Minibinder variants against a SiaC family regulatory phosphoprotein domain-containing protein

The starting design was a 92-residue minibinder against a SiaC family regulatory phosphoprotein domain-containing protein from Thermodesulfobacteriota, of which the target sequence may be one domain.

Target: MNHLILDATKSTPSVHFDAATGVLELKGKSYPENAARYYEPILQWVNECLNECEDKGIVLNLEMIYLNSSSSKAFLNLFDMLDRFAKKGRKVVINWRYLEDNDTALECGEEFMEDLEAVTFNLVKIENE

Starting design: SEEEEYRRLMERADEAMEIKREVAAEVAGLGVELLGRIYAKSPDDVTIVIDVVDEDGGEREFIYKLGEDPEELKEEIKEDIKRFVEEEERRQ

The predicted pose of the binder on its target:
């Protein structure tokens, strides 16, 4: 399985998906002009990882400063995929990291958590510098 | 060893990322945004996918393999981007 790496841009997050450890990280802001196209290869990679590495646990670390609505929809699709595999017994942990003064990010994470059944979804407060 | 192979793989992935960053800096004045993806399977199998988006919504995907000559690869990528920009200008 390939590792997948994307640098952050002004409107898209950094992505570092480590196939060897199963630790997947997204960090930054997300408001691409076409979120569905931007996230398509990312979702495809995760799907392939879940199918190829059936015994490996997945840890998804998300530190999003801002998400627009189309990016949130892409995250819902990602989380639904992960939850379906977790219902089949795959160990999946999602860590939603939010800055302590970012109430919008906290509320976004709380909304995502409500719809998930089998994944472990952690709301992780991080302190401002 | 597996640890040694992993370290070499990550070094090659970093090299690929740096090439994309340098190209992005050199073409910043052409009115395009670059979205780069690095797929790293082994130290000798690293793929760079670059999506180029211009201000008018034109877009193009370019795929490269990381070789042994980073300067040659940088020049190839810049030429492809410049050609894309010229083609989009003609279409307008």
């Amino acid at each position: 399985m390939n590792h997948l790496i994307l640098d952050a841009t002004k409107s898209t997050p950094s992505v570092h998906f480590d196939a060897a450890t199963g630790v997947l990280e997204l960090k930054g802001k997300s408001y691409p002009e076409n979120a569905a196209r931007y996230y398509e290869p990312i979702l495809q990679w995760v799907n392939e990882c879940l199918n190829e590495c059936e015994d490996k646990g997945i840890v998804l670390n998300l530190e999003m400063i801002y998400l627009n609505s189309s990016s949130s929809k892409a995250f819902l699709n990602l989380f639904d995929m992960l939850d379906r595999f977790a219902k089949k017994g795959r160990k999946v942990v999602i860590n939603w990291r939010y800055l302590e003064d970012n109430d919008t990010a906290l509320e976004c994470g709380e909304e995502f958590m409500e719809d998930l059944e089998a994944v472990t979804f952690n709301l992780v407060k991080i302190e401002n510098e | 060893s597996e640890e040694e192979e992993y370290r070499r793989l990550m070094e090659r992935a970093d090299e690929a990322m740096e090439i994309k960053r340098e190209v992005a800096a050199e073409v910043a004045g052409l009115g395009v945004e670059l979205l780069g993806r690095i797929y790293a399977k082994s130290p000798d199998d690293v793929t760079i996918v670059i999506d180029v988006v211009d201000e008018d919504g034109g877009e193009r995907e370019f795929i490269y393999k990381l070789g042994e000559d980073p300067e040659e690869l940088k020049e190839e990528i810049k030429e492809d981007i410049k050609r894309f920009v010229e083609e989009e200008e003609r279409r307008q």

All structures and binding outcomes here were computed, not measured. The binder's first strand paired with the target's N-terminal strand, through backbone hydrogen bonds from Ile38 to target Ile5 and from Ala40 to target His3. The binder's first helix lay alongside, with Tyr6, Leu9, Met10, Met17 and Arg21 covering a stretch that included target His3, Ile5, Asp7, His16 and Asp18. Binder Arg37 and Glu59 reached a target helix. Each variant was made by mutating the current lead, initially the starting design, and was compared with it.

1. Tyr39Arg changed a first-strand residue that lay against target Asn2 and Leu4. Under this mutation, predicted affinity fell sharply, and the variant was dropped. No reliable binding pose emerged. A flexible, charged side chain was probably a poor substitute for an aromatic ring covering the target's leucine.

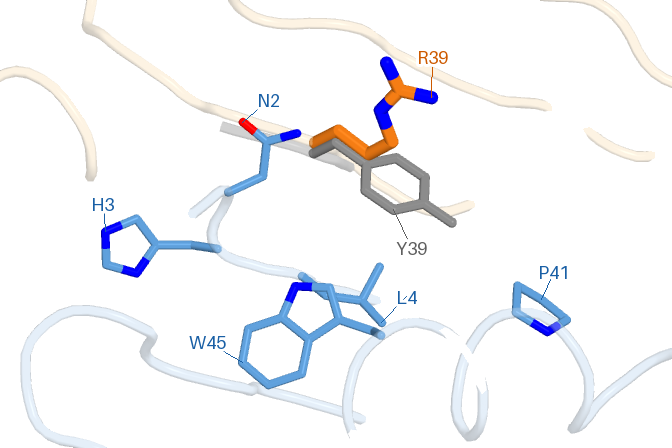
Tyr39Arg laid onto the earlier pose near target Asn2, Leu4 and Trp45, with the old side chain gray, the new one orange and target residues blue. Throughout, dashed lines are the polar contacts of just the one model drawn; a bond that most other predictions lack is treated as absent in the text.

2. Met17Leu altered a first-helix residue that contacted target Ile5, Leu6 and Asp7. With leucine swapped in, the design was predicted to bind more strongly and became the current lead. Leu17 still met target Ile5 and Asp7, but no longer Leu6. The gain may have come from a less flexible hydrophobic side chain, which gives up less freedom on binding.

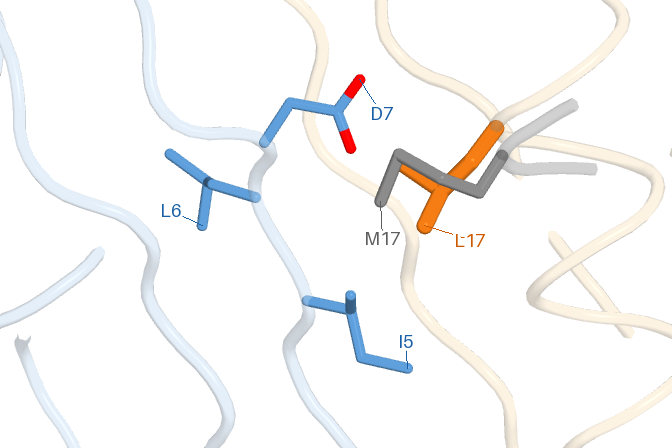
Met17Leu with target Ile5, Leu6 and Asp7.

3. Lys41Ile replaced a residue at the end of the first strand that only grazed target Asn2. Per the model, it probably impaired recognition of the target, and Lys41 was retained. Ile41 sat more closely against target Asn2, so the contacts did not explain the loss. A hydrophobic group may have little to gain beside that polar residue.

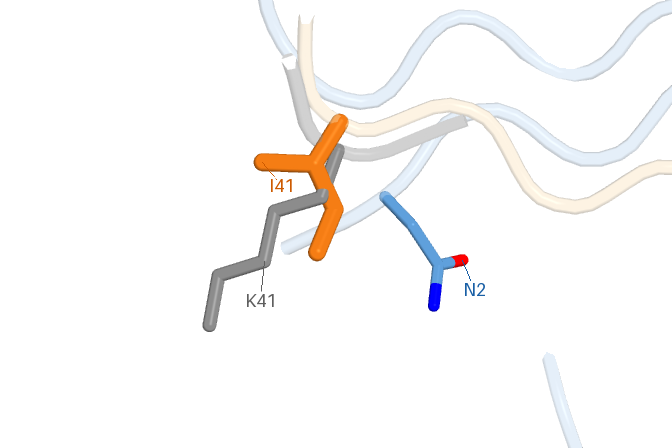
Lys41Ile beside target Asn2.

4. Arg37Gln/Lys41Glu removed two positive charges from the first strand, where Arg37 rested on target Leu6 and Pro41, and Lys41 brushed target Asn2. Under this pair, computed affinity went down steeply, and the lead stood. Gln37 kept both contacts and added target Leu4, and Glu41 met target Asn2, but binder Met10 lost target Ile5. Making an already acidic binder more negative may have hurt, though the two mutations could not be separated.

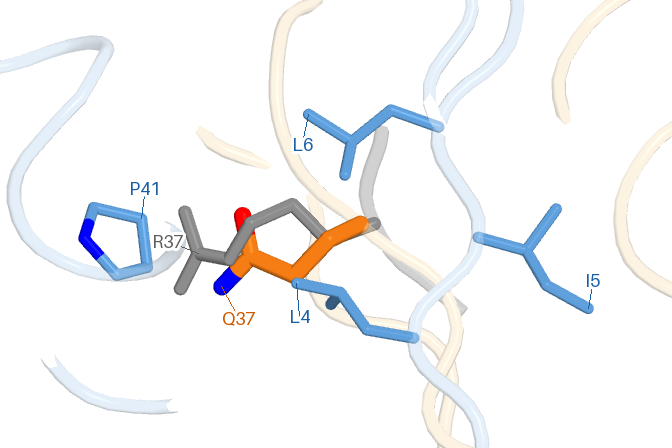
Arg37Gln with target Leu4, Ile5, Leu6 and Pro41.

5. Tyr6Ile/Ala13Glu/Leu17Arg changed three first-helix positions. Tyr6 had hydrogen-bonded to target Asp18, Ala13 had lightly touched target Ile5, and Leu17 had contacted target Ile5 and Asp7. Swapping in all three gave a far weaker predicted binder, which was discarded. The model could not place it confidently. Two new charges beside the target's nonpolar Ile5 were a plausible cause, as was the loss of the tyrosine.

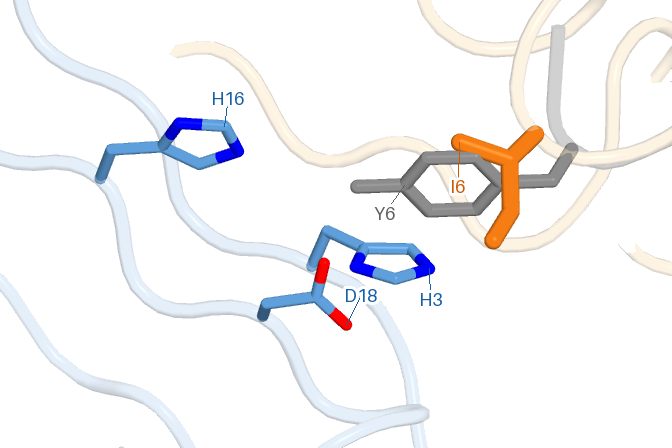
Tyr6Ile laid onto the earlier pose, with target His3, His16 and Asp18.

6. Tyr6Glu/Leu17Ala/Lys41Gln replaced the hydrogen-bond partner of target Asp18, the leucine against target Ile5 and Asp7, and the lysine skimming target Asn2. Per the model, the set probably impaired recognition severely, and it was not kept. No dependable pose was found. Glutamate could have repelled target Asp18, and alanine would have covered less of target Ile5, but neither effect was isolated.

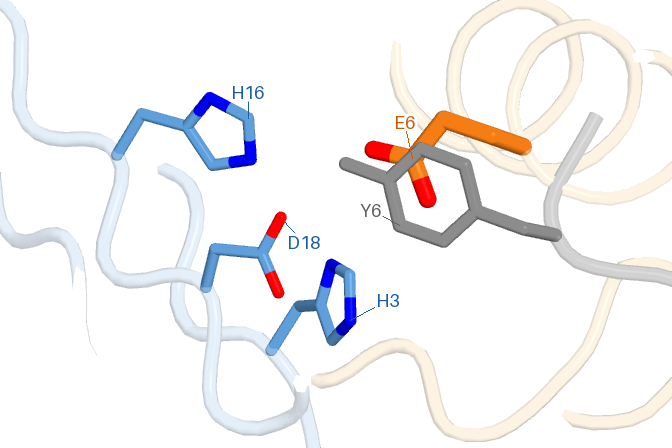
Tyr6Glu with target His3, His16 and Asp18.

7. Met10Gln/Glu59Asp changed the helix methionine lying on target Ile5 and His16 and shortened the third-strand glutamate that formed a salt bridge with target Arg37. Under these mutations, predicted affinity went down, and the lead was unchanged. Asp59 preserved the salt bridge. Gln10 left target Ile5 and only grazed target His3 and His16, while binder Tyr39 lost target Asn2. Reduced hydrophobic cover at position 10 seemed the likelier cause.

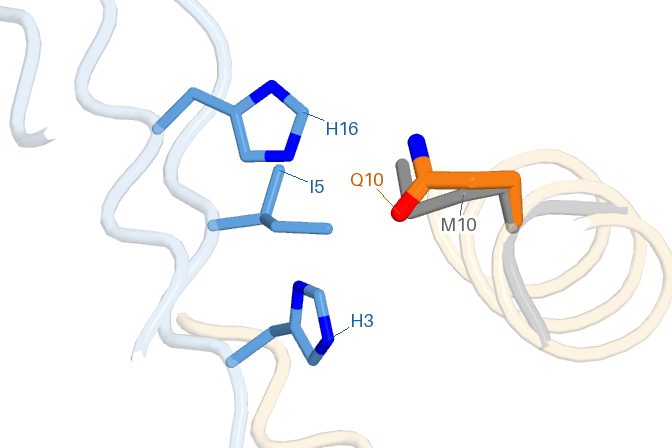
Met10Gln with target His3, Ile5 and His16.

8. Met10Gln/Tyr39Trp/Ala40Phe again replaced the methionine on target Ile5 and His16 and enlarged two strand residues. In the lead, Tyr39 contacted target Asn2, Leu4 and Trp45, and the Ala40 backbone bonded to target His3. With these swapped in, the design was predicted to bind far more weakly and was set aside. Its pose was uncertain. Two bulky rings may have crowded the strand pairing, on top of any cost from Gln10.

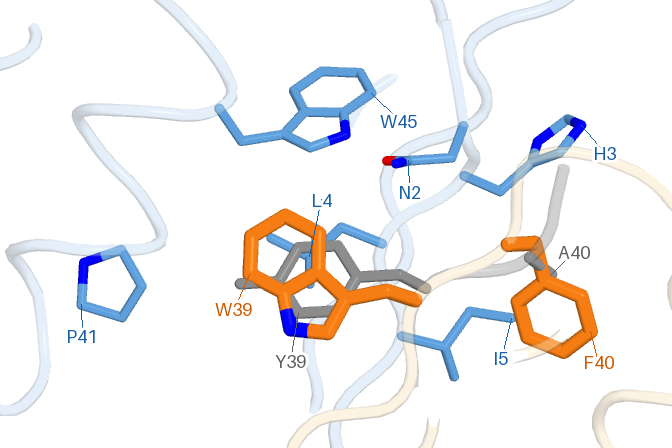
Tyr39Trp/Ala40Phe laid onto the earlier pose, with target Asn2, His3, Leu4, Ile5, Pro41 and Trp45.

9. Leu35Lys changed a first-strand residue with no consistent target contact. Per the model, it probably damaged recognition badly, so Leu35 stayed. No credible pose remained, a result the leucine's contacts did not explain. Lysine may have disturbed the binder's own packing or brought a positive charge too near target Arg37.

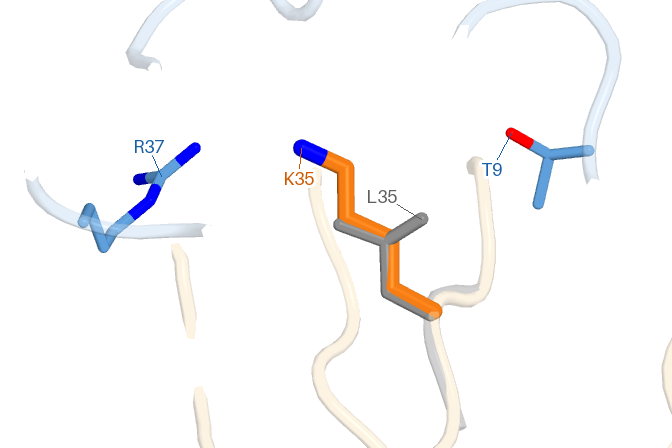
Leu35Lys laid onto the earlier pose, with target Thr9 and Arg37.

10. Asp14Glu/Glu59Trp altered a first-helix residue without a steady target contact and the salt-bridge partner of target Arg37. Under this pair, predicted affinity went up, and the variant became the current lead. Glu14 also made no steady contact, whereas Trp59 lay against target Arg37 and Tyr38. An indole can stack with both arginine and tyrosine, which may have outweighed the lost salt bridge, although Trp59 was never tried alone.

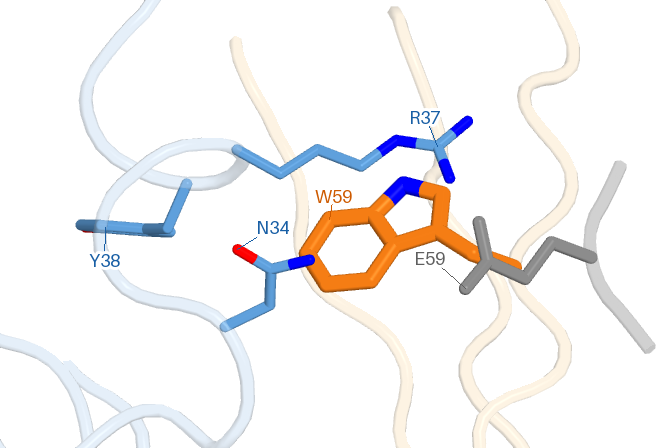
Glu59Trp with target Asn34, Arg37 and Tyr38.

11. Lys20Glu/Leu34Trp/Ala40Ser changed a helix lysine and a strand leucine that both brushed target Thr9, plus the alanine paired with target His3. Swapping them in produced a much weaker predicted binder, which was not pursued. Ser40 kept the backbone bond, but Glu20 and Trp34 had no steady target contact. Binder Arg37 gained target Leu4, binder Met10 lost target Ile5, and binder Glu33 came close to the target's own Glu33. That like-charge approach and the lost packing may both have contributed.

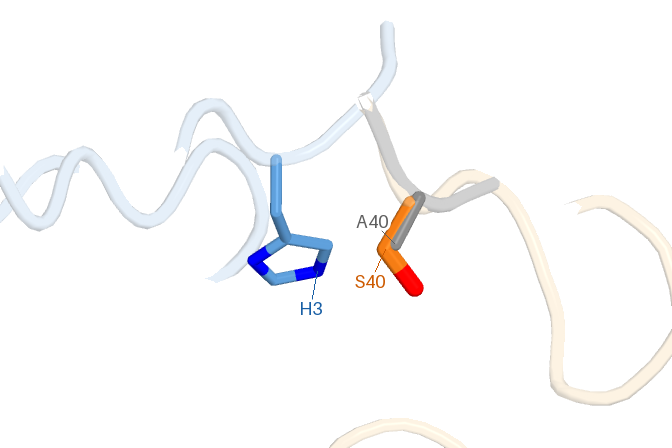
Ala40Ser beside target His3.

12. Glu33Thr replaced a first-strand residue that hydrogen-bonded to target Ser11. Per the model, it probably left recognition intact, and the lead kept Glu33. Thr33 made no lasting target contact, while binder Lys41 settled against target Asn2. The bond to target Ser11 apparently added little, as is common for polar contacts that compete with water.

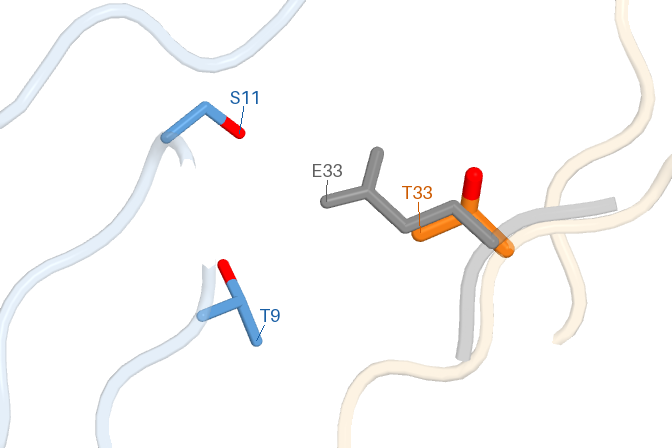
Glu33Thr with target Thr9 and Ser11.

13. Ile38Lys changed the strand residue that met target Ile5 with both its backbone and its side chain. Under this mutation, computed affinity dropped steeply, and Ile38 was retained. The model gave no trustworthy pose. Lysine probably put a charge into the hydrophobic patch around target Ile5, and it also lacked the beta-branching that favors strands.

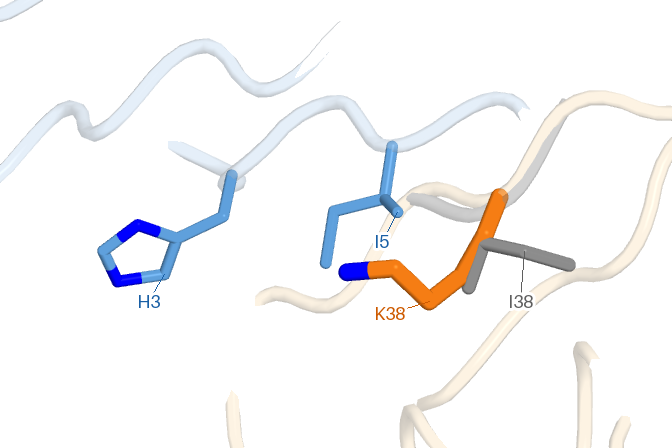
Ile38Lys laid onto the earlier pose, with target His3 and Ile5.

14. Gly36Ala/Ile48Val/Glu72Arg changed a first-strand glycine that lightly touched target Ile5 and Leu6, plus residues in the second strand and second helix with no steady target contact. With these swapped in, the design was predicted to bind more strongly and became the current lead. Ala36 touched the same residues just as lightly, and Val48 and Arg72 stayed out of contact. Binder Lys41 gained a backbone hydrogen bond to target Asn2, while binder Tyr6 lost its bond to target Asp18. The contacts offered no clear explanation, though replacing glycine may have steadied the strand.

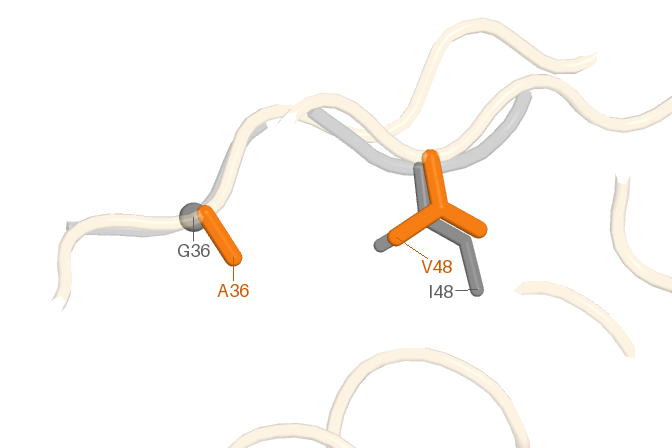
Gly36Ala/Ile48Val, with no target residue near enough to be drawn.

15. Ile38Thr/Ala40Leu changed both strand-pairing residues, which bonded to target Ile5 and His3 respectively. Per the model, recognition was probably about the same, and the lead stood. Both backbone bonds survived. Thr38 gave up side-chain packing on target Ile5, while Leu40 covered target His3 and Ile5, perhaps compensating. The binder also lost the Arg21 salt bridge to target Asp7 and the contacts of Tyr39 and Lys41 with target Asn2.

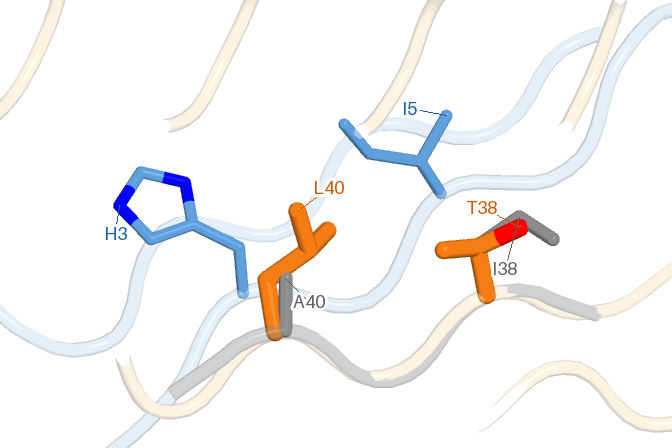
Ile38Thr/Ala40Leu with target His3 and Ile5.

16. Lys20Glu/Ile38Met/Ala40Leu changed the same two pairing residues, opposite target Ile5 and His3, along with the lysine grazing target Thr9. Under this set, predicted affinity fell sharply, and the variant was dropped. The binder adopted a different pose, with Glu20 and Met38 hydrogen-bonded to target Ser69, and Leu40 skimming target Leu76, Glu111 and Asp115. Leu40 had been tolerated beside Thr38, so Glu20, the unbranched Met38 or the combination may have undone the original pairing.

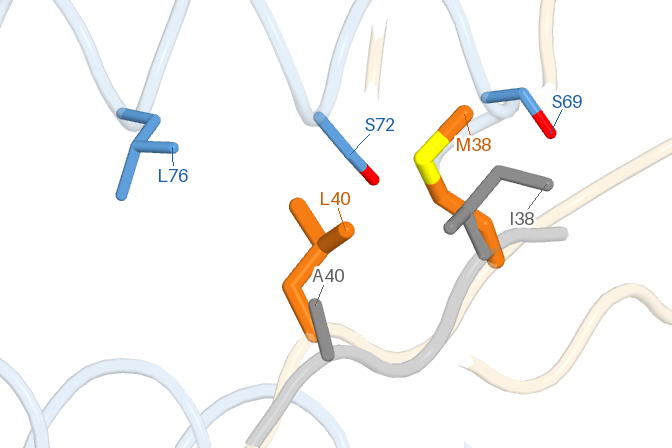
Ile38Met/Ala40Leu, with the old binder laid onto the new pose near target Ser69, Ser72 and Leu76.

17. Ala36Leu/Arg37Phe/Ala40Val changed three first-strand residues. Ala36 had brushed target Ile5 and Leu6, Arg37 had rested on target Leu6 and Pro41, and Ala40 had paired with target His3. Swapping them in left a far weaker predicted binder, and the lead was unchanged. No pose could be assigned with confidence. Added bulk at positions 36 and 37 may have obstructed strand pairing, but no single mutation could be blamed.

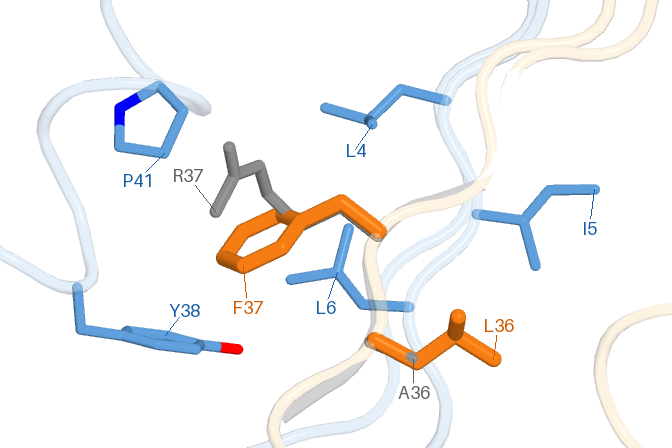
Ala36Leu/Arg37Phe with target Leu4, Ile5, Leu6, Tyr38 and Pro41.

The best design overall was variant 14, carrying Asp14Glu/Met17Leu/Gly36Ala/Ile48Val/Glu59Trp/Glu72Arg. It was predicted to bind far better than the starting design, with a confidently modelled interface.

Final design: SEEEEYRRLMERAEEALEIKREVAAEVAGLGVELLARIYAKSPDDVTVVIDVVDEDGGWREFIYKLGEDPERLKEEIKEDIKRFVEEEERRQ

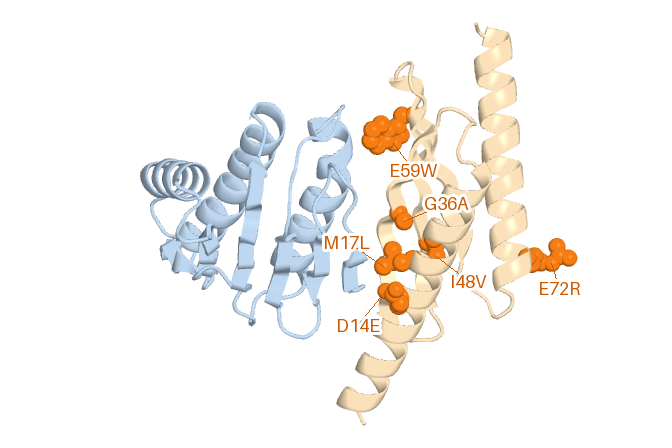
The whole final complex, with the target pale blue, the binder pale orange and side chains that differ from the start as orange spheres.

The predictions favored a binder that paired with the target's N-terminal strand through the backbone of positions 38 and 40 and kept target Ile5 under hydrophobic cover. Position 38 suited a beta-branched residue, either isoleucine beside Ala40 or threonine beside Leu40. Tyr39 supplied a ring against target Asn2, Leu4 and Trp45, binder Arg37 lay along target Leu6 and Pro41, and Lys41 was preferred to isoleucine at the polar end of the strand.

On the helix, the predictions favored methionine at position 10, over target Ile5 and His16, and leucine at 17. In the final design, binder Tyr6 and Leu9 covered target His3, Tyr6 hydrogen-bonded to target His16, and Arg21 paired with target Asp7. The target's Arg37 and Tyr38 appeared to suit an aromatic partner such as Trp59, with binder Leu35 also meeting target Tyr38.

The clearest changes to avoid were positive charges in place of binder Leu35, Ile38 or Tyr39, each of which alone greatly weakened predicted binding. Glutamine at 10, glutamate at 20, replacement of Tyr6 or binder Arg37, and several bulky strand substitutions at once were also disfavored, though only ever in combination with other mutations.